The target is ribosomal protein S18 acetylase RimI.

Target sequence: MTTGNDTGARSTDAGRATSATEVGGPAGELRVGGEDAELSARLERELTAYNNAATGADDEADLSVRVVDADGELVGGLTGWTWGGRAGINMVWVRDDRRHEGWGGRLLRATEEEAARRGCTEISVSSFSFQAPDFYRRHGYSDTGIRDGIPGGHVDHQFWKSLVHDPAAAVRLVALVEFGTDAVAAGQRYEDVVLALLGRHGGRLERRLRAGDGRSEAHVIRFATRAGYESFLVDPERAALRAALGDAAPVTRVLEVHDV

Starting nanobody, numbered sequentially rather than by an antibody scheme: QVQLVESGGGLAQAGGSLRLSCAASGRTFGINVLAWFRQPPGKEREFVAAGNITRGDVYYADSVKGRFTISRDNAKNTVYLQMNSLKPEDTAVYYCAAIEPDSKNPDSTTVYWGQGTQVTVSS

Folding the sequences together gives this model.
Amino acid sequence: MTTGNDTGARSTDAGRATSATEVGGPAGELRVGGEDAELSARLERELTAYNNAATGADDEADLSVRVVDADGELVGGLTGWTWGGRAGINMVWVRDDRRHEGWGGRLLRATEEEAARRGCTEISVSSFSFQAPDFYRRHGYSDTGIRDGIPGGHVDHQFWKSLVHDPAAAVRLVALVEFGTDAVAAGQRYEDVVLALLGRHGGRLERRLRAGDGRSEAHVIRFATRAGYESFLVDPERAALRAALGDAAPVTRVLEVHDV
Amino acid sequence: QVQLVESGGGLAQAGGSLRLSCAASGRTFGINVLAWFRQPPGKEREFVAAGNITRGDVYYADSVKGRFTISRDNAKNTVYLQMNSLKPEDTAVYYCAAIEPDSKNPDSTTVYWGQGTQVTVSS
Repeated sequence: MTTGNDTGARSTDAGRATSATEVGGPAGELRVGGEDAELSARLERELTAYNNAATGADDEADLSVRVVDADGELVGGLTGWTWGGRAGINMVWVRDDRRHEGWGGRLLRATEEEAARRGCTEISVSSFSFQAPDFYRRHGYSDTGIRDGIPGGHVDHQFWKSLVHDPAAAVRLVALVEFGTDAVAAGQRYEDVVLALLGRHGGRLERRLRAGDGRSEAHVIRFATRAGYESFLVDPERAALRAALGDAAPVTRVLEVHDV
Repeated sequence: QVQLVESGGGLAQAGGSLRLSCAASGRTFGINVLAWFRQPPGKEREFVAAGNITRGDVYYADSVKGRFTISRDNAKNTVYLQMNSLKPEDTAVYYCAAIEPDSKNPDSTTVYWGQGTQVTVSS
């Protein structure tokens, strides 16, 4: 069974507070320690902002696939991420007693299909030589590098796979949104939340414009694929939030557009 | 149409647990989303959790993440809400909803509501 890859600056060990008191002046003071949840959270925020600014990509989204049995116990799962047209696998695991049933391959295919729906053109993962690197080779991944020096004479394999993607499949739209007479604030809050969900579906908000009276908005949105746009329209959180508004939900007119 | 029957509400102490069930019957084709909402005393109905039946993705309101878990049994057309580490702020009438969004129409959201079940969490 394989575990996830090392994706660099993305920390997964947040959550433990320390009682260390920082004593320092403007010159700076180095302090070496162990777990530091406050530092981890700060670094994730700062590096996400830096990466987004440098690339123009602000569509980072988590990706997960899980399988449970009839008793609700975990059979296997995969965690990863998508960002800027790339996908990465962090962790993959299938319970020992279920490994002969093809769940590893199913988890991987579901991940690749979701990454493709989000518009990703490639997917990567690393795997130690004592894990199952042949698993990735069998599923079409290229072994693009190794790092030696792993204890026991082992190496760390770097795997990569191209995902089929048609850039002409991108969807760009202008959404004209009108808020109900007594529902302007609620409609605006709804849009604040729902537009933040775009990254799950390979969508990006390019512009958000509000009329001077606040009663309508124009949104310029790009989805990397039509499947992404369609999955956004049936996103369960979006659907639930619209359901809660009922008749007060914003009214939307969509124009699919292109540059001229 | 679709009929929804909630069960499992009642009284709990802070730190305790409850499991709500929502059984769907009648016409269920076209239903993509099963969701839980709640209405605290004197407040508007608010989102708790929702899951897409086809894709299987599940999302939670920030106030319940890590404490509540939605699950479903497709064979029984039943959605569950496991509520752990209950707080007095979780006191509300809990509603199940079945939702038919449309992948082609941003405004299409047909909703079927259950009658609600009371959850009371004492301190």

All structures and binding outcomes here are computed predictions, not measurements.

## Step 1: positions 52 and 111

The binder's edits are asparagine 52 to serine in CDR2 and valine 111 to alanine in CDR3. Asn52 hydrogen-bonds to the backbone of target Val234 and rests against Pro236, while Val111 contacts target Ala243.

The pair is predicted to be beneficial, and the variant becomes the working design. Ser52 keeps the proline contact without the hydrogen bond, and Ala111 only grazes Ala243. Binder Asp107 gains a salt bridge to target Arg238 and a backbone hydrogen bond with Arg242, and binder Trp113 reaches target Ala244. These gains may outweigh the loss of binder Pro101's packing and of the salt bridge from binder Arg55 to target Glu114.

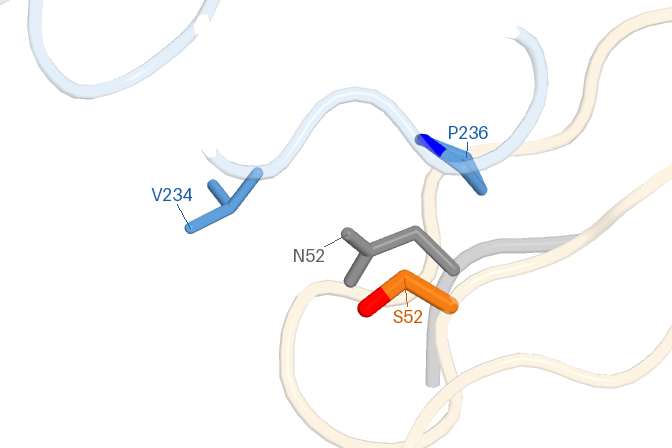
Asparagine 52 to serine near target Val234 and Pro236, with the old side chain gray, the new one orange and target residues blue. The close-ups each come from a single predicted structure, whose polar contacts are dashed; a bond that most other predictions lack is treated as absent in the text.

## Step 2: positions 57 and 107

This step changes aspartate 57 to tyrosine in CDR2 and aspartate 107 to threonine in CDR3. Asp57 lies against target Pro236, and Asp107 engages target Arg238 and Arg242.

The modelled interaction gets weaker, and both edits are dropped. Tyr57 retains Pro236 and adds a hydrogen bond to target Glu114, but Thr107 makes no lasting contact. Losing the polar attachment at 107 probably costs more than the tyrosine supplies.

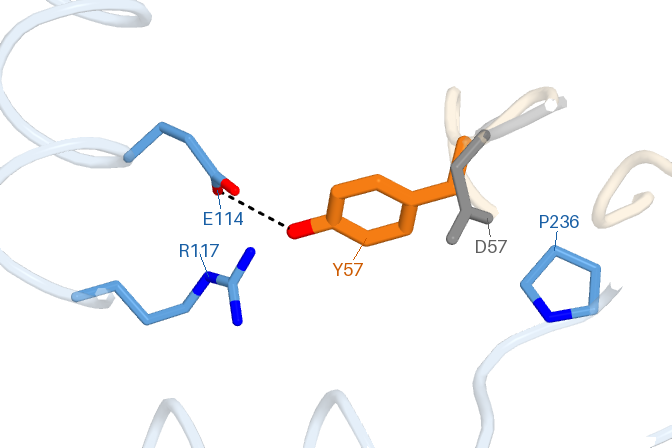
Aspartate 57 to tyrosine, with target Glu114, Arg117 and Pro236.

## Step 3: positions 51 and 59

Both edits fall in CDR2: glycine 51 to valine and tyrosine 59 to histidine. Gly51 only brushes target Pro236, whereas Tyr59 lies across target Arg200, Pro236 and Glu237.

The variant is a poorer predicted binder and is set aside. His59 keeps these partners and adds a hydrogen bond to Arg200, and Val51 remains peripheral. The contacts do not explain the decline.

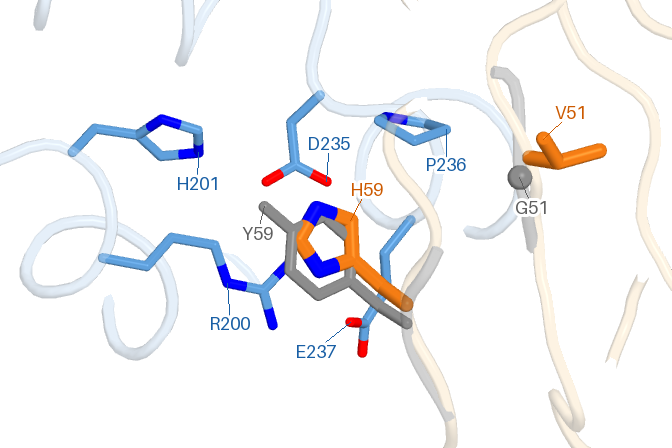
Tyrosine 59 to histidine and glycine 51 to valine, near target Arg200, Pro236 and Glu237.

## Step 4: positions 33 and 59

Valine 33 to tyrosine, in CDR1, accompanies tyrosine 59 to histidine. Both original residues touch target Pro236, and Tyr59 also meets target Arg200 and Glu237.

This combination is computed to be strongly unfavorable, so the working design stands. The binder shifts, leaving Tyr33 on Pro236 but His59 on Arg200 alone. Because histidine keeps its contacts in step 3, crowding by the larger ring at 33 is a plausible cause.

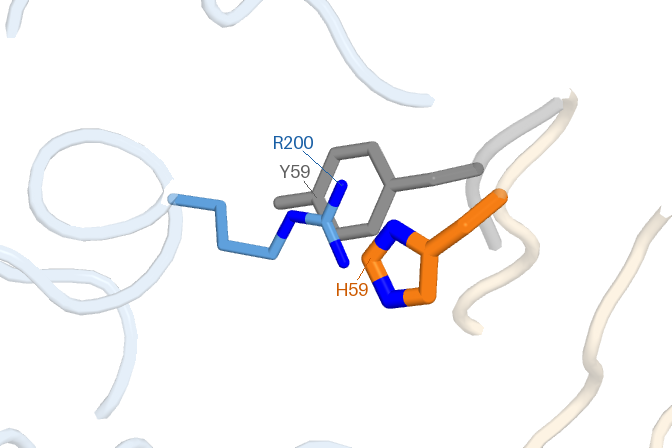
Tyrosine 59 to histidine beside target Arg200, with the old binder superimposed on the new pose.

## Step 5: positions 35 and 59

The edits are alanine 35 to tyrosine in CDR1 and tyrosine 59 to aspartate. Ala35 just reaches target Ala240, and Tyr59 covers target Arg200, Pro236 and Glu237.

They are predicted to be severely damaging and are discarded. No reliable binding arrangement emerges. A tyrosine may not fit at 35, and aspartate would replace an aromatic surface with negative charge near Glu237.

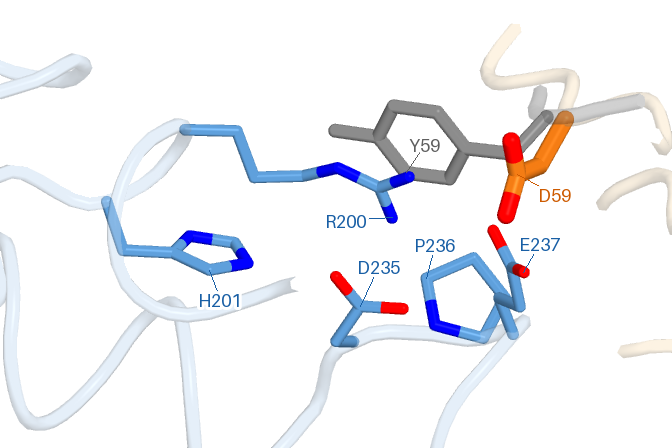
Tyrosine 59 to aspartate, overlaid on the earlier pose near target Arg200, Pro236 and Glu237.

## Step 6: positions 57 and 99

Aspartate 57 to glycine is paired with isoleucine 99 to leucine in CDR3. Asp57 touches target Pro236, and Ile99 sits on a helical patch formed by target Ala239, Ala240 and Ala243.

The pair is predicted to be deleterious and is not kept. In a shifted pose, Gly57 scarcely meets Pro236, Leu99 misses Ala243, and binder Asp107 loses its salt bridge, although binder Pro101 and Ser103 gain contacts. Isoleucine's branching may suit the alanine patch better, but the glycine could also contribute.

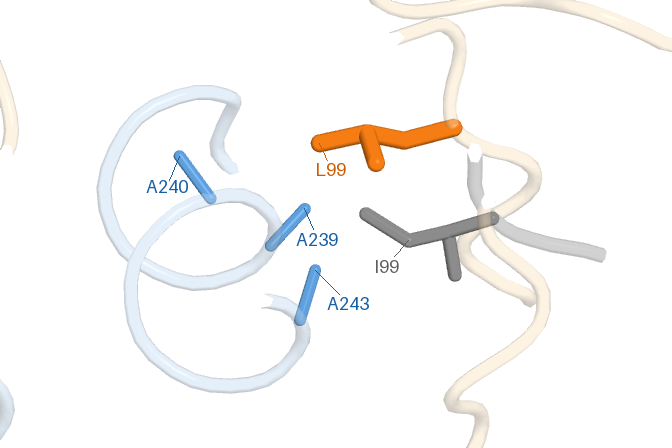
Isoleucine 99 to leucine, with target Ala239, Ala240 and Ala243.

## Step 7: positions 99 and 107

CDR3 receives isoleucine 99 to lysine and aspartate 107 to tryptophan. Ile99 covers the target's alanine patch, while Asp107 bonds with target Arg238 and Arg242.

The result is a far poorer predicted binder, and the working design is unchanged. The variant cannot be placed on the target with confidence. Lysine would bring charge onto a nonpolar surface and tryptophan cannot form the salt bridge, so either could be responsible.

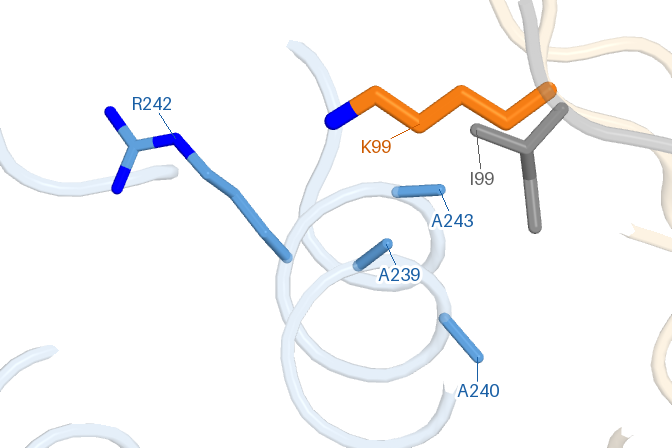
Isoleucine 99 to lysine, overlaid on the earlier pose near target Ala239, Ala240 and Ala243.

## Step 8: positions 59 and 99

This step combines tyrosine 59 to phenylalanine with isoleucine 99 to glutamate. Tyr59 contacts target Arg200, Pro236 and Glu237, and Ile99 contacts the target's alanine patch.

The modelled interaction gets much weaker, and neither edit is retained. There is no dependable pose to inspect. Burying a carboxylate against alanines is a likely penalty, although loss of the tyrosine hydroxyl may matter too.

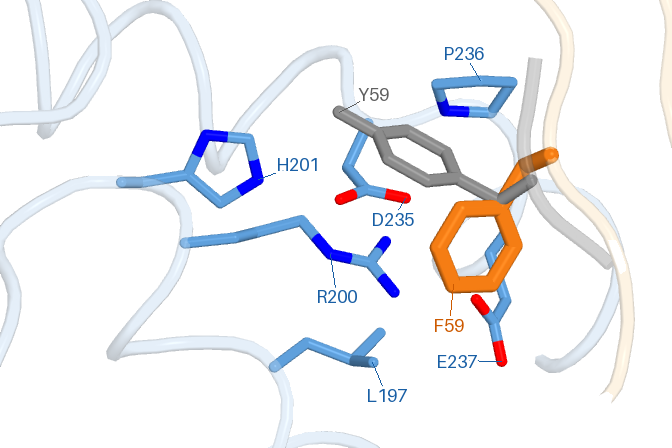
Tyrosine 59 to phenylalanine, overlaid on the earlier pose near target Arg200, Pro236 and Glu237.

## Step 9: positions 57 and 59

The edits are aspartate 57 to threonine and tyrosine 59 to proline. Both original residues rest on target Pro236, with Tyr59 extending to target Arg200 and Glu237.

The change is computed to be unfavorable and is dropped. The binder moves, Thr57 has no stable partner, and Pro59 no longer reaches Arg200. Binder Asp107 also loses its salt bridge. Proline's small ring and restricted backbone may unsettle CDR2, at a cost that new contacts from binder Pro101 and Ser103 do not repay.

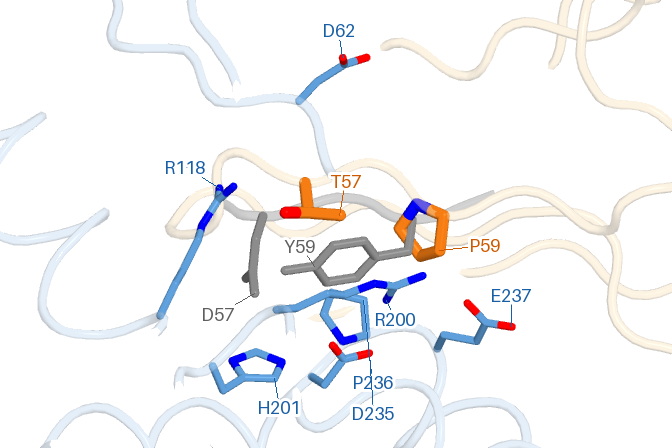
Tyrosine 59 to proline and aspartate 57 to threonine, near target Arg200, Pro236 and Glu237.

## Step 10: positions 55 and 107

Arginine 55 to lysine, in CDR2, comes with aspartate 107 to asparagine. Arg55 hydrogen-bonds to target Ser231, touches Val234 and lies near the like-charged target Arg117. Asp107 forms a salt bridge with target Arg238 and a backbone hydrogen bond with Arg242.

These edits are predicted to be advantageous, and both enter the working design. Asn107 gives up the salt bridge but keeps the Arg242 bond, packs against target Val251 and Thr252, and hydrogen-bonds to the Thr252 backbone. Lys55 loses the arginine's contacts and stays near Arg117. The amide's fit to the target strand is a plausible source of the gain, though neither edit is tested alone.

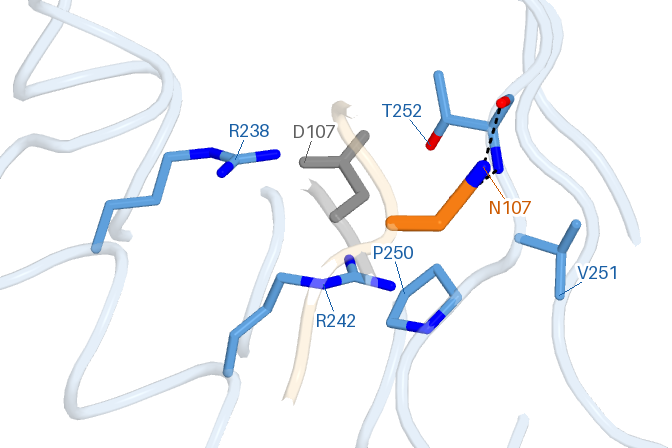
Aspartate 107 to asparagine, with target Arg238, Arg242, Val251 and Thr252.

## Step 11: positions 54 and 107

This step makes threonine 54 to aspartate in CDR2 and asparagine 107 to tyrosine. Thr54 has no persistent target contact, while Asn107 engages target Arg242, Val251 and Thr252.

The pair is predicted to be strongly deleterious and is rejected. Tyr107 reaches target Phe232, Leu233, Thr252 and Val254, but the pose changes. In the binder's framework, Arg45 loses its hydrogen bond to the backbone of target Ala244, and Phe47 leaves target Glu237 and Leu241. Accommodating the ring may pull the framework out of position.

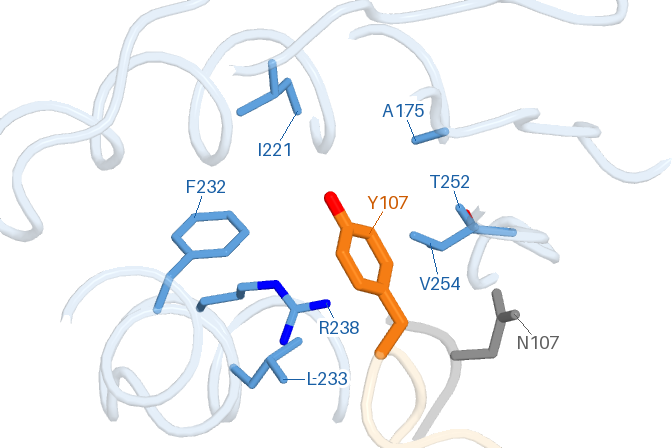
Asparagine 107 to tyrosine near target Phe232, Leu233, Thr252 and Val254, with the old binder superimposed on the new pose.

## Step 12: positions 107 and 109

Asparagine 107 to tyrosine now accompanies threonine 109 to valine, also in CDR3. Both original residues contact target Arg242, and Asn107 also meets target Val251 and Thr252.

The modelled interaction weakens, and the working design stays. Tyr107 finds the same partners as in step 11, and Val109 spreads over target Ala239, Arg242 and Ala243. Again the pose shifts and binder Arg45 loses its hydrogen bond. The milder penalty could reflect valine's packing or the absence of Asp54.

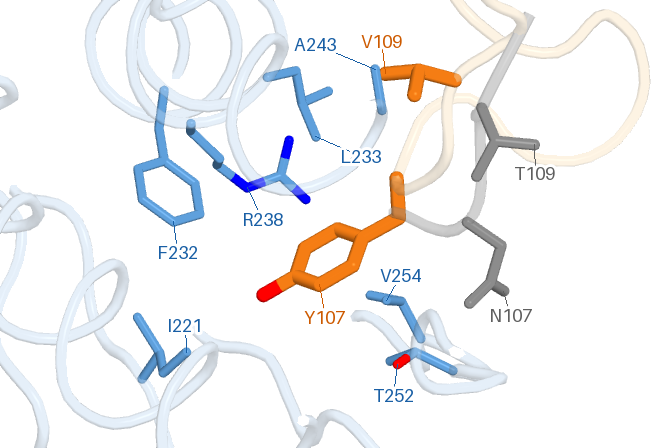
Asparagine 107 to tyrosine and threonine 109 to valine near target Phe232, Ala243 and Thr252, with the old binder superimposed on the new pose.

## Step 13: positions 33 and 101

The edits are valine 33 to phenylalanine and, in CDR3, proline 101 to leucine. Val33 touches target Pro236 and Ala239, and Pro101 touches target Val234 and Ala239.

This variant is a poorer predicted binder and is not carried forward. Phe33 adds Val234, while Leu101 loses Ala239. Despite gains at binder Asn107 and Thr109, binder Ser103 and Lys104 lose their packing and salt bridge, respectively, with target Glu230, and binder Arg45 loses its hydrogen bond. Added bulk or the loss of proline's rigidity may reshape CDR3.

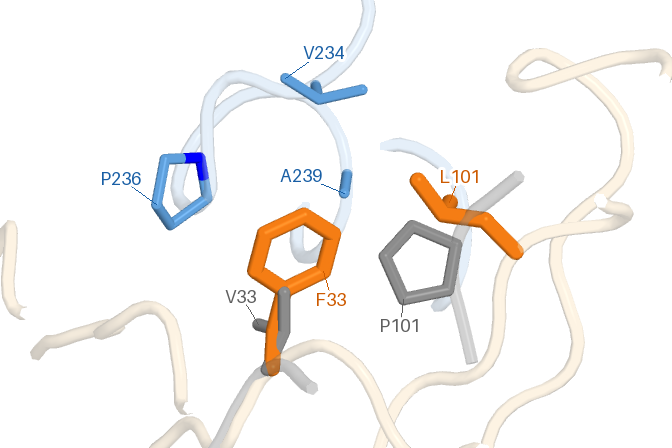
Valine 33 to phenylalanine and proline 101 to leucine near target Val234, Pro236 and Ala239, with the old binder superimposed on the new pose.

## Step 14: positions 51 and 59

Glycine 51 to histidine is combined with tyrosine 59 to phenylalanine. Gly51 skims target Pro236, and Tyr59 lies against target Arg200 and Pro236.

The pair is computed to be highly unfavorable and is discarded. Modelling yields no trustworthy pose. Histidine may not fit the space left by glycine, but Phe59 also accompanies the large decline in step 8, so the missing hydroxyl remains a candidate.

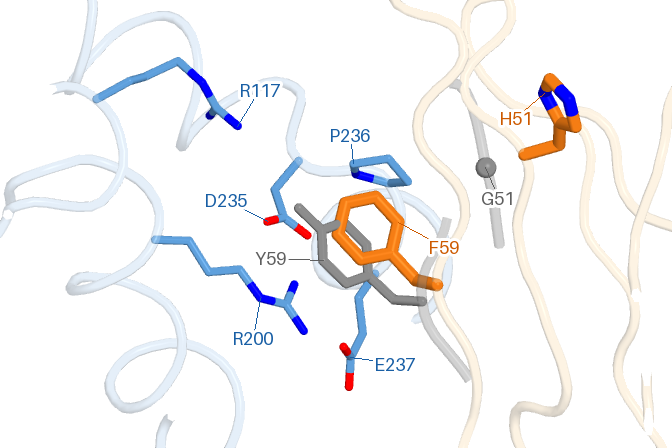
Tyrosine 59 to phenylalanine and glycine 51 to histidine, overlaid on the earlier pose near target Arg200, Pro236 and Glu237.

## What the predictions favor

The best predicted binder is the design from step 10, which differs from the start by Ser52, Lys55, Asn107 and Ala111.

Final sequence: QVQLVESGGGLAQAGGSLRLSCAASGRTFGINVLAWFRQPPGKEREFVAAGSITKGDVYYADSVKGRFTISRDNAKNTVYLQMNSLKPEDTAVYYCAAIEPDSKNPNSTTAYWGQGTQVTVSS

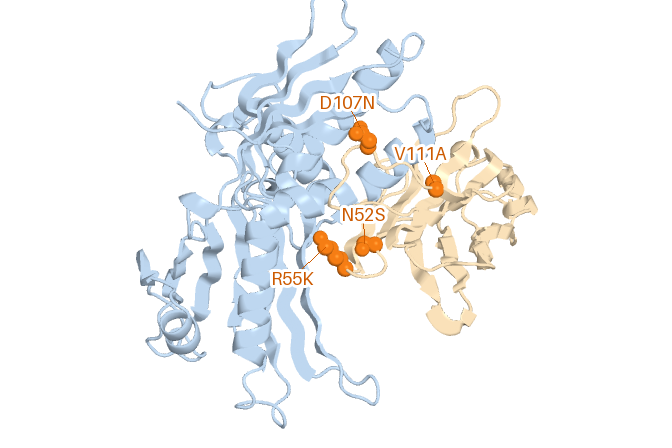
The final complex, with the target pale blue, the binder pale orange and side chains that differ from the start as orange spheres.

Because every step pairs two edits, preferences at single positions are inferences. The predictions favor nonpolar coverage of the target helix from Pro236 to Ala244, supplied by binder Val33, Ile99 and Pro101 and by framework Phe37, Phe47 and Trp113. They also favor keeping binder Tyr59 against target Arg200 and Pro236, since every variant replacing it fares worse.

Around this core, the favored contacts are polar. A compact residue at binder 107, asparagine in the best design, links target Arg242 to the strand at Thr252. Binder Lys104 pairs with target Glu230, and binder Arg45 bonds to the backbone of target Ala244.

The predictions disfavor variants with charge at binder 99, larger side chains at 33, 35 or 51, or an aromatic ring at 107. They favor preserving the binder's pose over adding local contacts that displace it.